Scientist: The target is the Ig-like V-type domain of human triggering receptor expressed on myeloid cells 1: EEKYELKEGQTLDVKCDYTLEKFASSQKAWQIIRDGEMPKTLACTERPSKNSHPVQVGRIILEDYHDHGLLRVRMVNLQVEDSGLYQCVIYQPPKEPHMLFDRIRLVVT

The starting antibody Fv, numbered sequentially along each chain, is: VH: QVQLVQSGAEVKKPGASVKVSCKASGYTLTNSIIHWVRQAPGQGLEWMGRILPKYGTAKYAPRLQDRVTMTRDTSTSTVYMELSSLRSEDTAVYYCARERQSEVLDYWGQGTTVTVSS VL: DVVMTQSPLSLPVTLGQPASISCKSSQSLEEEYGFTDLHWFQQRPGQSPRRLIYKVSIRASGVPDRFSGSGSGTDFTLKISRVEAEDVGVYYCMQEDYNSLTFGQGTRLEIK

Modelled complex:
């Protein structure tokens, strides 16, 4: 995992790169990981995932750019309670999720 | 401590190729994108392209697309940039630089001078 | 294709005085939700570039607070409130457009 330290009110801005041809239409998800629990999906793209079509769930904004092989995840107006462990995945049940990068340990102060 | 250490200076003749290496340490190479940027003497910075080391895929600046190839060796934490059909105007310092998540060009290599002369 | 234009290209400044560098893009850099991927780099003589300001106004780690960035849309500014001798070098703005980067031509800052 990699640690990110941000302050309340700032934006977490994460670029989740993927192999363009393999995963362009795949559903992508932003998940939080709690001890002893399955990962919880906080936001996800549609099935199939739409190019350049932002999805907003509360303070979380997802946008999948098929032409660049990139899912952009933003969490705006961070709160201290947003601190936690996060991951960006290809969501493909019943298969296990495919992680796009190392998990992020977010610390908001 | 994150470092990008590049291979040494090269002197080449027109028509030859050069392959510059960039070794990453202090972090996991596959958690990043590596960009290549060059700078001709007395000139500004020119983006050449980038590689995604996790997948080995690259995108290149259109002006250089036909002559540049970027590869990686994840077992040695190294990326490579090869420029073929060299011309005198390719004389430059070549830099690798890291992008991680949303942190673009946060660490730079020391630069590799490539001189193309007849 | 976005073109980044800096002015001035050469900026002689008296030590201790303010300096201001302009960067203009040929197209608006504002993304949805108001985000702008505009960055500033410093290259001291004989050194690799280093990141100075990112996302318009956020100072990179270890950058003194005399450096500030501002702007929106197509017009961006880097300011140095009091120029010091160590600030000599070339300053570049850069925009990022998913998987590609475009630099301005650079502004050479010199102490006169």
């Amino acid at each position: 995992e990699e640690k990110y330290e941000l302050k309340e009110g700032q934006t977490l801005d994460v670029k989740c790169d993927y192999t363009l041809e393999k995963f362009a239409s795949s559903q992508k998800a932003w998940q939080i990981i709690r001890d002893g629990e399955m990962p919880k999906t906080l936001a996800c793209t549609e099935r199939p995932s739409k190019n350049s079509h932002p999805v907003q769930v509360g303070r979380i904004i997802l946008e999948d750019y098929h032409d660049h092989g990139l899912l952009r995840v933003r969490m705006v107006n961070l709160q201290v309670e947003d601190s936690g462990l996060y991951q960006c995945v290809i969501y493909q049940p019943p298969k296990e999720p495919h992680m796009l990068f190392d998990r992020i340990r977010l610390v908001v102060t | 401590q994150v470092q990008l250490v590049q291979s040494g200076a090269e002197v080449k003749k027109p028509g030859a190729s050069v392959k510059v290496s960039c070794k990453a340490s202090g972090y996991t190479l596959t958690n990043s994108i590596i960009h290549w940027v060059r700078q001709a003497p007395g000139q500004g910075l020119e983006w050449m392209g980038r590689i995604l080391p996790k997948y080995g895929t690259a995108k290149y600046a259109p002006r250089l697309q036909d002559r540049v190839t970027m590869t990686r060796d994840t077992s040695t934490s190294t990326v490579y940039m090869e420029l073929s059909s060299l011309r005198s105007e390719d004389t430059a310092v070549y830099y690798c630089a890291r992008e991680r998540q949303s942190e673009v060009l946060d660490y730079w290599g020391q630069g590799t001078t490539v001189t193309v002369s007849s | 294709d976005v073109v980044m234009t800096q002015s001035p290209l050469s900026l002689p400044v008296t030590l201790g005085q303010p300096a201001s560098i302009s960067c203009k893009s040929s197209q608006s850099l504002e993304e949805e939700y108001g985000f702008t991927d505009l960055h500033w780099f410093q290259q001291r003589p004989g050194q690799s570039p280093r990141r100075l300001i990112y996302k318009v106004s956020i100072r990179a780690s270890g950058v003194p607070d005399r450096f500030s960035g501002s702007g929106s849309g197509t017009d961006f500014t880097l300011k140095i409130s009091r120029v010091e001798a160590e600030d000599v070098g070339v300053y570049y703005c850069m925009q990022e457009d998913y998987n590609s980067l475009t630099f301005g031509q650079g502004t050479r800052l010199e102490i006169k």

Colleague: All structures and binding effects here are computed, and would need experiments to confirm them.

Scientist: What does the first trial, VH p.Arg100Ser + VL p.Tyr33Asn + VL p.Phe35Tyr, do?

Colleague: Computed binding goes down. Originally, VH Arg100 in CDR-H3 forms a salt bridge with target Glu2, while VL Tyr33 and Phe35 in CDR-L1 both cover target Ile61. The variant has no reliable pose to show which replacement hurts.

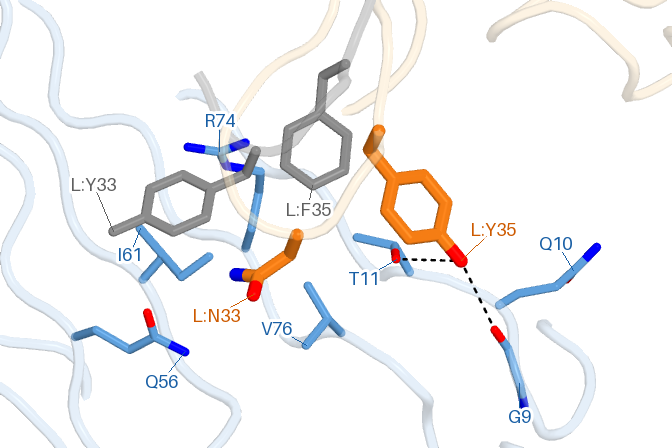
VL p.Phe35Tyr + VL p.Tyr33Asn near target Thr11 and Ile61, with old side chains gray, new ones orange and target residues blue. Only one of the repeated predictions is pictured each time, with dashes for its possible hydrogen bonds; the description keeps to bonds found in a majority of the models.

Scientist: And VH p.Ser102Val, on the starting design?

Colleague: Computed binding rises sharply, making this the current lead. The CDR-H3 serine hydrogen-bonds to the backbone of target Asp13; valine instead rests against target Tyr4 and Leu12. That nonpolar patch probably suits a compact hydrophobic group. VH Arg50 also gains a salt bridge to target Asp17.

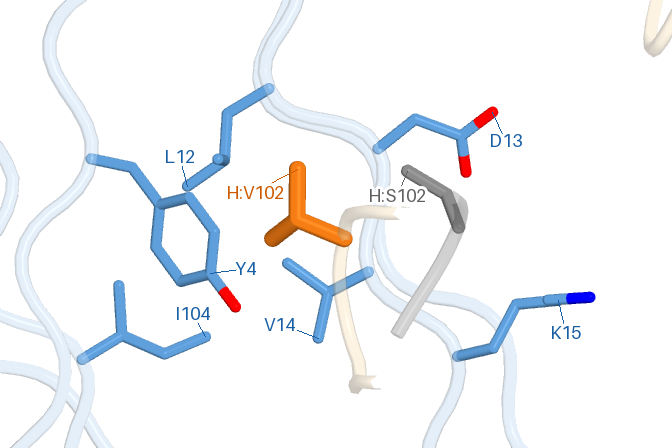
VH p.Ser102Val beside target Tyr4, Leu12 and Asp13.

Scientist: What about VH p.Arg100Lys + VH p.Val102Ile + VH p.Glu103Gln?

Colleague: They are predicted to weaken binding greatly. All three original residues touch target Tyr4, so even conservative replacements may together disturb a close fit, though the new arrangement is uncertain.

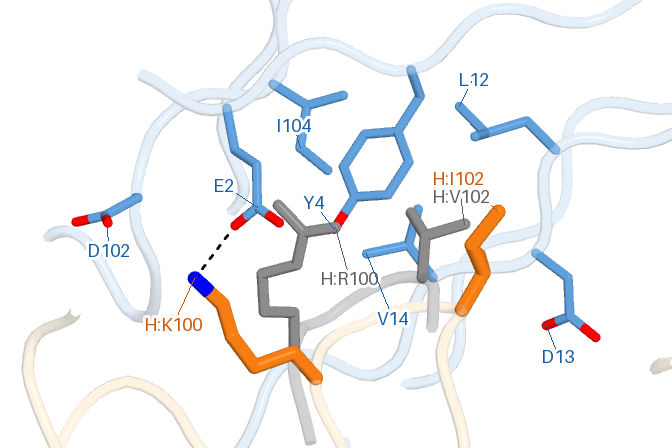
VH p.Val102Ile + VH p.Arg100Lys near target Glu2, Tyr4 and Leu12.

Scientist: How does VH p.Gln101Ser fare alone?

Colleague: Computed binding falls steeply. This CDR-H3 glutamine lies against target Val14, Phe101 and Ile104, and hydrogen-bonds to the target backbone at Lys15 and Asp102. No dependable pose emerges, but serine is probably too short to fill that space.

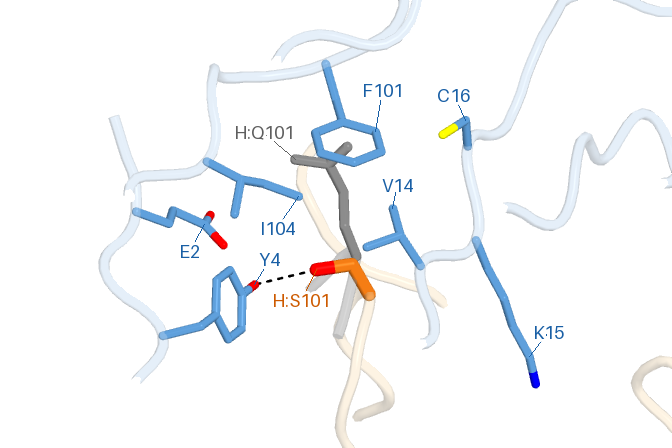
VH p.Gln101Ser among target Val14, Phe101 and Ile104.

Scientist: And VH p.Ser32Ile?

Colleague: It is predicted to weaken binding substantially. This CDR-H1 serine only grazes target Phe101. A branched side chain might crowd the loop, but the contacts don't explain the loss.

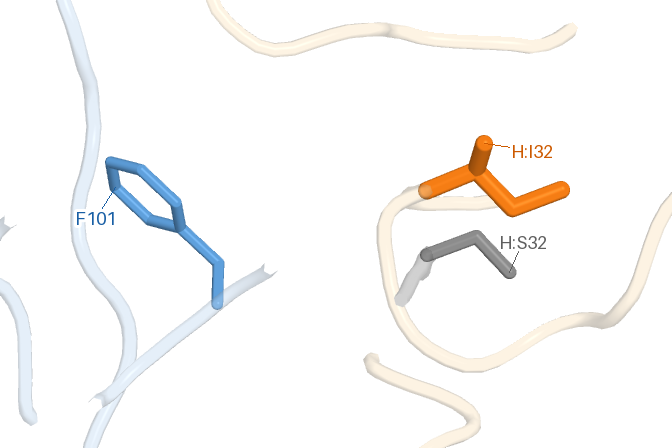
VH p.Ser32Ile beside target Phe101.

Scientist: What happens with VH p.Ser32Gly + VH p.Val102Gly + VL p.Tyr33Asn?

Colleague: Computed binding drops sharply, and the pose shifts. VH Gly32 makes no steady contact, and VH Gly102 trades valine's packing for a backbone hydrogen bond with target Asp13. VL Asn33 keeps target Ile61 but loses Pro54. Reduced nonpolar contact and looser loops may both contribute.

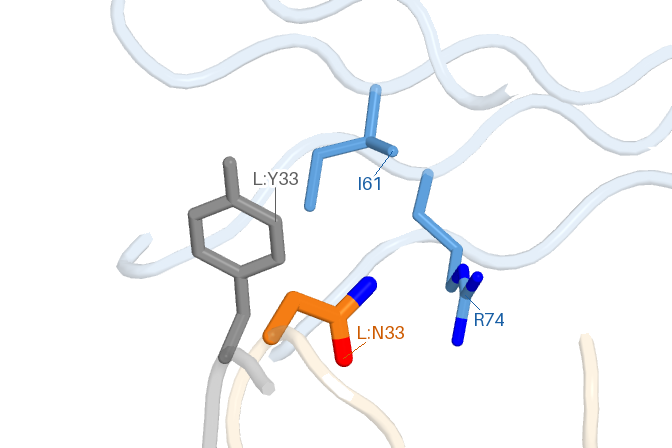
VL p.Tyr33Asn near target Ile61 and Arg74, with the old binder overlaid on the new pose.

Scientist: And VH p.Arg100Ser + VH p.Val102Ser + VL p.Asn99Thr?

Colleague: Computed binding is essentially unchanged, so the current lead stays. VH Ser100 only brushes target Glu2 and Tyr4, while VH Ser102 touches Tyr4 and bonds to the target's Asp13 backbone. VL Thr99 in CDR-L3 reaches target Leu70, and VH Arg98 pairs with target Glu2. These gains may offset losing valine.

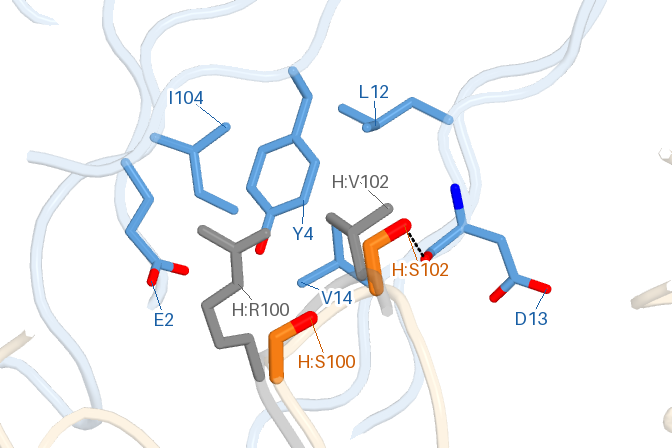
VH p.Val102Ser + VH p.Arg100Ser near target Glu2, Tyr4 and Asp13.

Scientist: What of VH p.Arg100Ser + VH p.Val102Gly + VH p.Glu103Arg?

Colleague: A large fall in computed binding follows. The trial alters three neighbors of target Tyr4, removing one side chain and reversing a charge. That could unsettle CDR-H3, but no trustworthy pose confirms it.

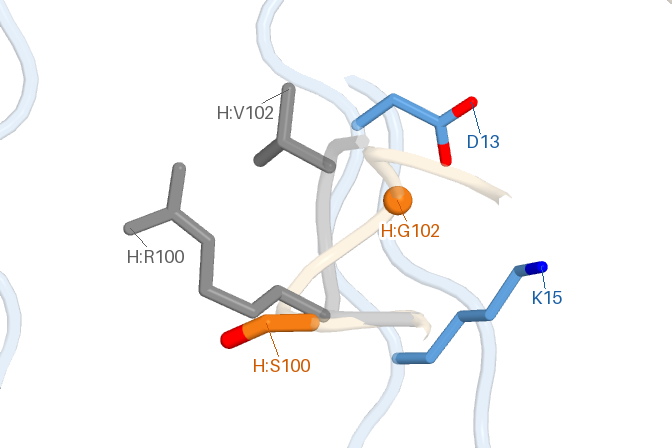
VH p.Val102Gly + VH p.Arg100Ser near target Asp13 and Lys15, with the old binder overlaid on the new pose.

Scientist: How about VH p.Gln101Leu + VL p.Phe35Glu + VL p.Glu96Trp?

Colleague: Together they are predicted to weaken binding severely. In the current lead, VL Glu96 in CDR-L3 pairs with target Lys15, and VL Phe35 lies against target Thr11 and Arg74. Losing that charge, that ring and the VH glutamine's amide may all matter; the new contacts are unresolved.

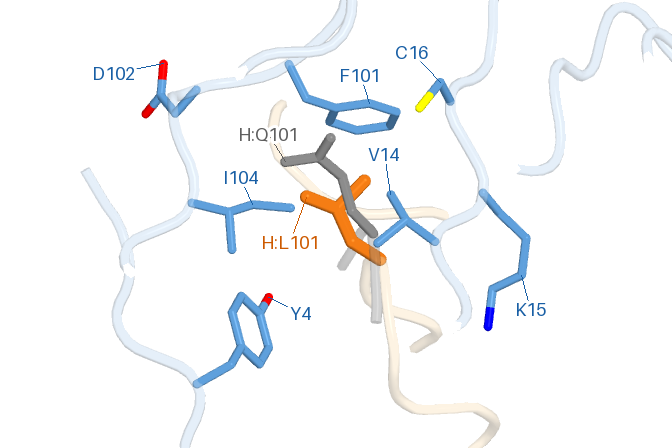
VH p.Gln101Leu near target Val14, Lys15 and Phe101.

Scientist: And VH p.Val102Gly + VL p.Glu31Asp + VL p.Tyr33Asn?

Colleague: Computed binding goes far down. VL Glu31 in CDR-L1 bridges target Arg72 and Arg74, and aspartate has less reach. The other replacements shrink packing side chains. Without a settled pose, these remain only possible causes.

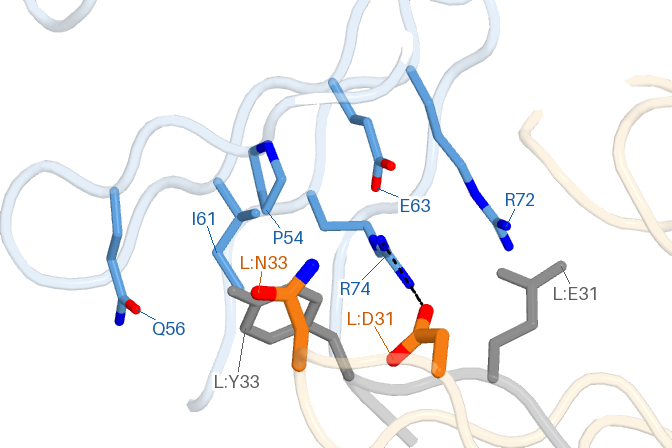
VL p.Tyr33Asn + VL p.Glu31Asp near target Pro54, Ile61, Arg72 and Arg74.

Scientist: What does VH p.Gln101Leu + VL p.Glu31Asp + VL p.Tyr33Asp give?

Colleague: Much lower computed binding. The placement is uncertain, but aspartate seems a poor substitute for a ring covering nonpolar target Pro54 and Ile61. Leucine also lacks glutamine's hydrogen-bonding tip.

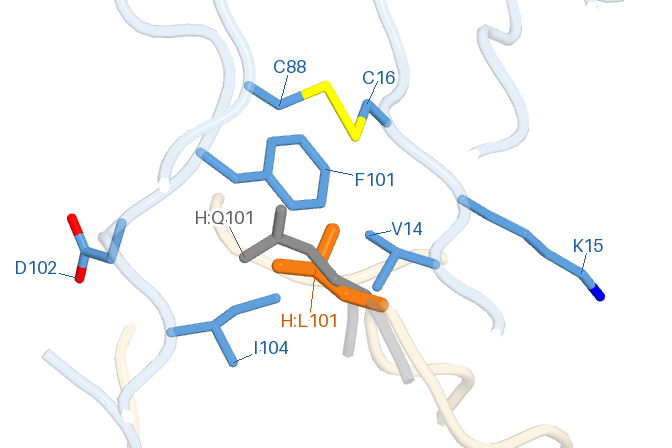
VH p.Gln101Leu near target Val14, Phe101 and Asp102.

Scientist: And VH p.Val102Gly + VL p.Tyr33Asn + VL p.Asn99Tyr?

Colleague: This trial is predicted to weaken binding greatly. Two packing side chains shrink, while VL Asn99, which just skims target Asp17, becomes bulky. No clear pose shows what the tyrosine does.

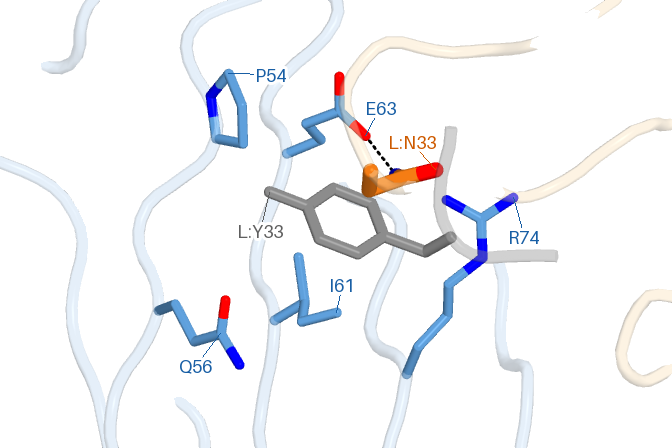
VL p.Tyr33Asn near target Pro54 and Ile61.

Scientist: What about VH p.Glu99Asp + VH p.Gln101Leu + VH p.Glu103Gln?

Colleague: Computed binding declines steeply. VH Asp99 keeps the salt bridge to target Lys15. VH Leu101 keeps glutamine's packing but loses its hydrogen bond to the target's Asp102 backbone, and VH Gln103 scarcely reaches target Tyr4. VH Arg50 also loses its bridge to target Asp17, so the cost may be shared.

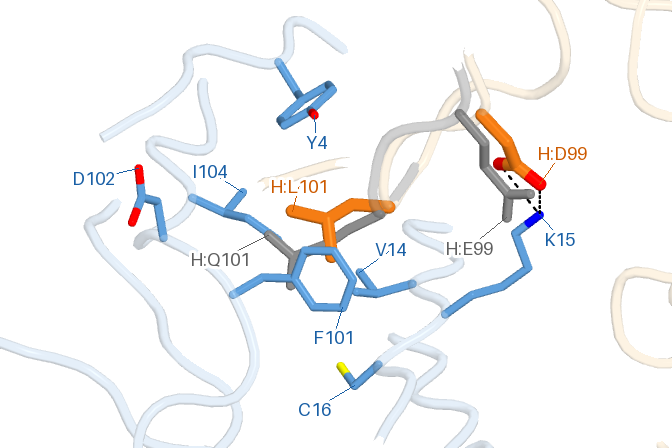
VH p.Gln101Leu + VH p.Glu99Asp near target Lys15, Phe101 and Asp102.

Scientist: And VH p.Leu52Asn + VH p.Val102Phe + VL p.Ile58Asn?

Colleague: Computed binding goes down. VH Asn52 in CDR-H2 swaps packing for a hydrogen bond to target Asp17, while VL position 58 in CDR-L2 stays marginal. VH Phe102 touches target Ile104 instead of Leu12, and VH Gln101 loses target Val14, suggesting that the ring displaces its neighbors.

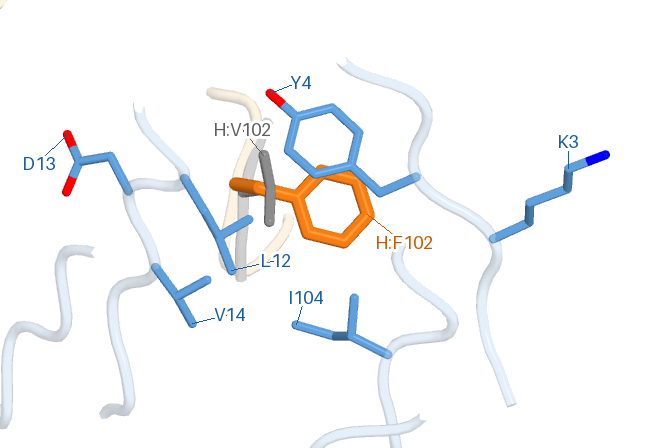
VH p.Val102Phe among target Tyr4, Leu12 and Ile104.

Scientist: How does VH p.Val102Ser + VL p.Glu31Asp + VL p.Asn99Thr compare?

Colleague: It is predicted to weaken binding sharply. VH Ser102 bonds to the target backbone at Thr11 and Asp13, VL Asp31 bridges only target Arg74, and VL Thr99 meets target His68. Unlike in the earlier trial restoring this serine, it makes no packing contact with target Tyr4, which may contribute.

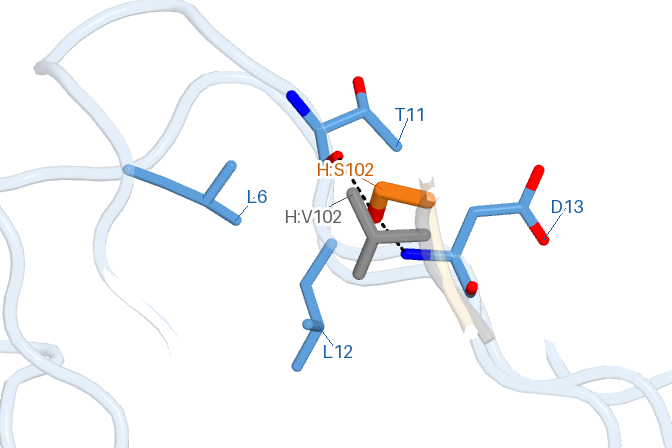
VH p.Val102Ser near target Thr11 and Asp13, with the old binder overlaid on the new pose.

Scientist: And VH p.Arg100Ser + VL p.Glu31Asp + VL p.Phe35Tyr?

Colleague: Computed binding goes up slightly, and all three join VH Val102 in the current lead. VH Ser100 hydrogen-bonds to target Tyr4, while VH Arg98 pairs with target Glu2. VL Tyr35 adds a hydrogen bond to target Thr11. Together these may just outweigh VL Asp31 losing target Arg72.

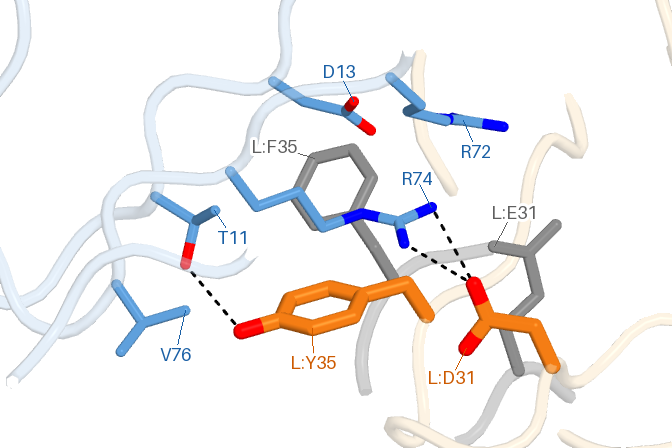
VL p.Phe35Tyr + VL p.Glu31Asp near target Thr11, Arg72 and Arg74.

Scientist: What about VH p.Leu52Asn + VH p.Thr57Asp + VL p.Tyr35Phe?

Colleague: This combination is predicted to strengthen binding and becomes the current lead. In CDR-H2, VH Asn52 eases away from target Asp17 and Tyr18, while VH Asp57 sits more firmly against target Thr19. The restored VL Phe35 gives up its bond to target Thr11 but reaches Val76. VL Tyr98 and Asn99 also gain hydrogen bonds with target Lys15 and His68, respectively. No single replacement can take the credit.

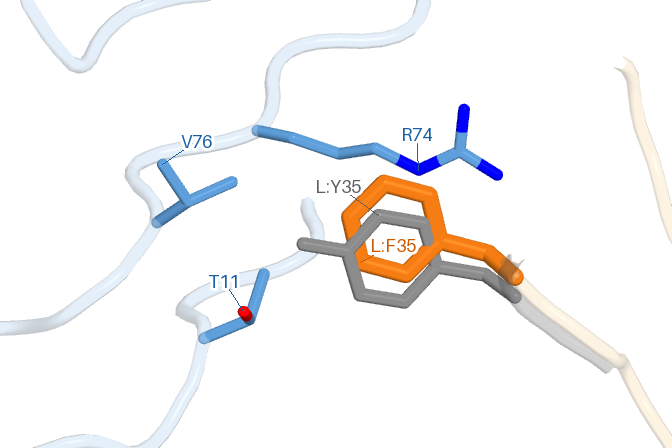
VL p.Tyr35Phe beside target Thr11, Arg74 and Val76.

Scientist: Which design ranks highest overall?

Colleague: That one, with computed binding far above the start. It carries VH p.Leu52Asn + VH p.Thr57Asp + VH p.Arg100Ser + VH p.Ser102Val + VL p.Glu31Asp: VH: QVQLVQSGAEVKKPGASVKVSCKASGYTLTNSIIHWVRQAPGQGLEWMGRINPKYGDAKYAPRLQDRVTMTRDTSTSTVYMELSSLRSEDTAVYYCARESQVEVLDYWGQGTTVTVSS VL: DVVMTQSPLSLPVTLGQPASISCKSSQSLEDEYGFTDLHWFQQRPGQSPRRLIYKVSIRASGVPDRFSGSGSGTDFTLKISRVEAEDVGVYYCMQEDYNSLTFGQGTRLEIK

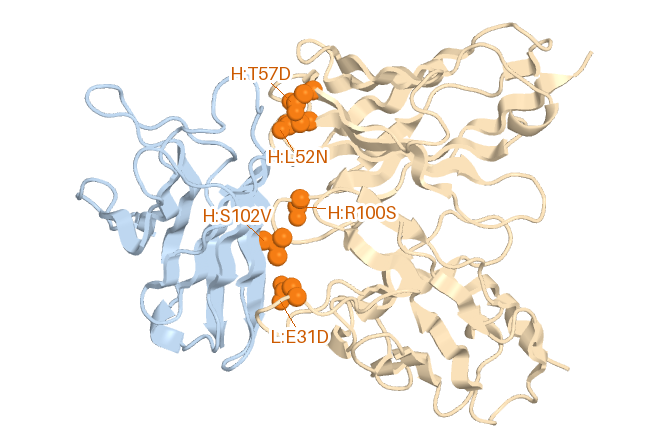
The final complex, with the target pale blue, the binder pale orange and side chains differing from the start as orange spheres.

Scientist: So what does this target want from a binder?

Colleague: The predictions most clearly favor VH Gln101, which combines packing with hydrogen bonds to the target backbone, and compact, nonpolar VH Val102 against target Tyr4. Single replacements support both, and favor small serine over isoleucine at VH position 32.

Less directly, they favor aromatic rings at VL positions 33 and 35, over target Pro54, Ile61 and Val76, and complementary charges: VH Glu99 and VL Glu96 at target Lys15, VH Arg50 at target Asp17, VH Arg98 at target Glu2, and an acid at VL position 31 facing target Arg74. VH position 100 can be small and polar.

They disfavor serine or leucine at VH position 101, glycine or residues larger than valine at VH position 102, and small polar residues at VL position 33. Apart from that serine, those warnings rest on combined replacements.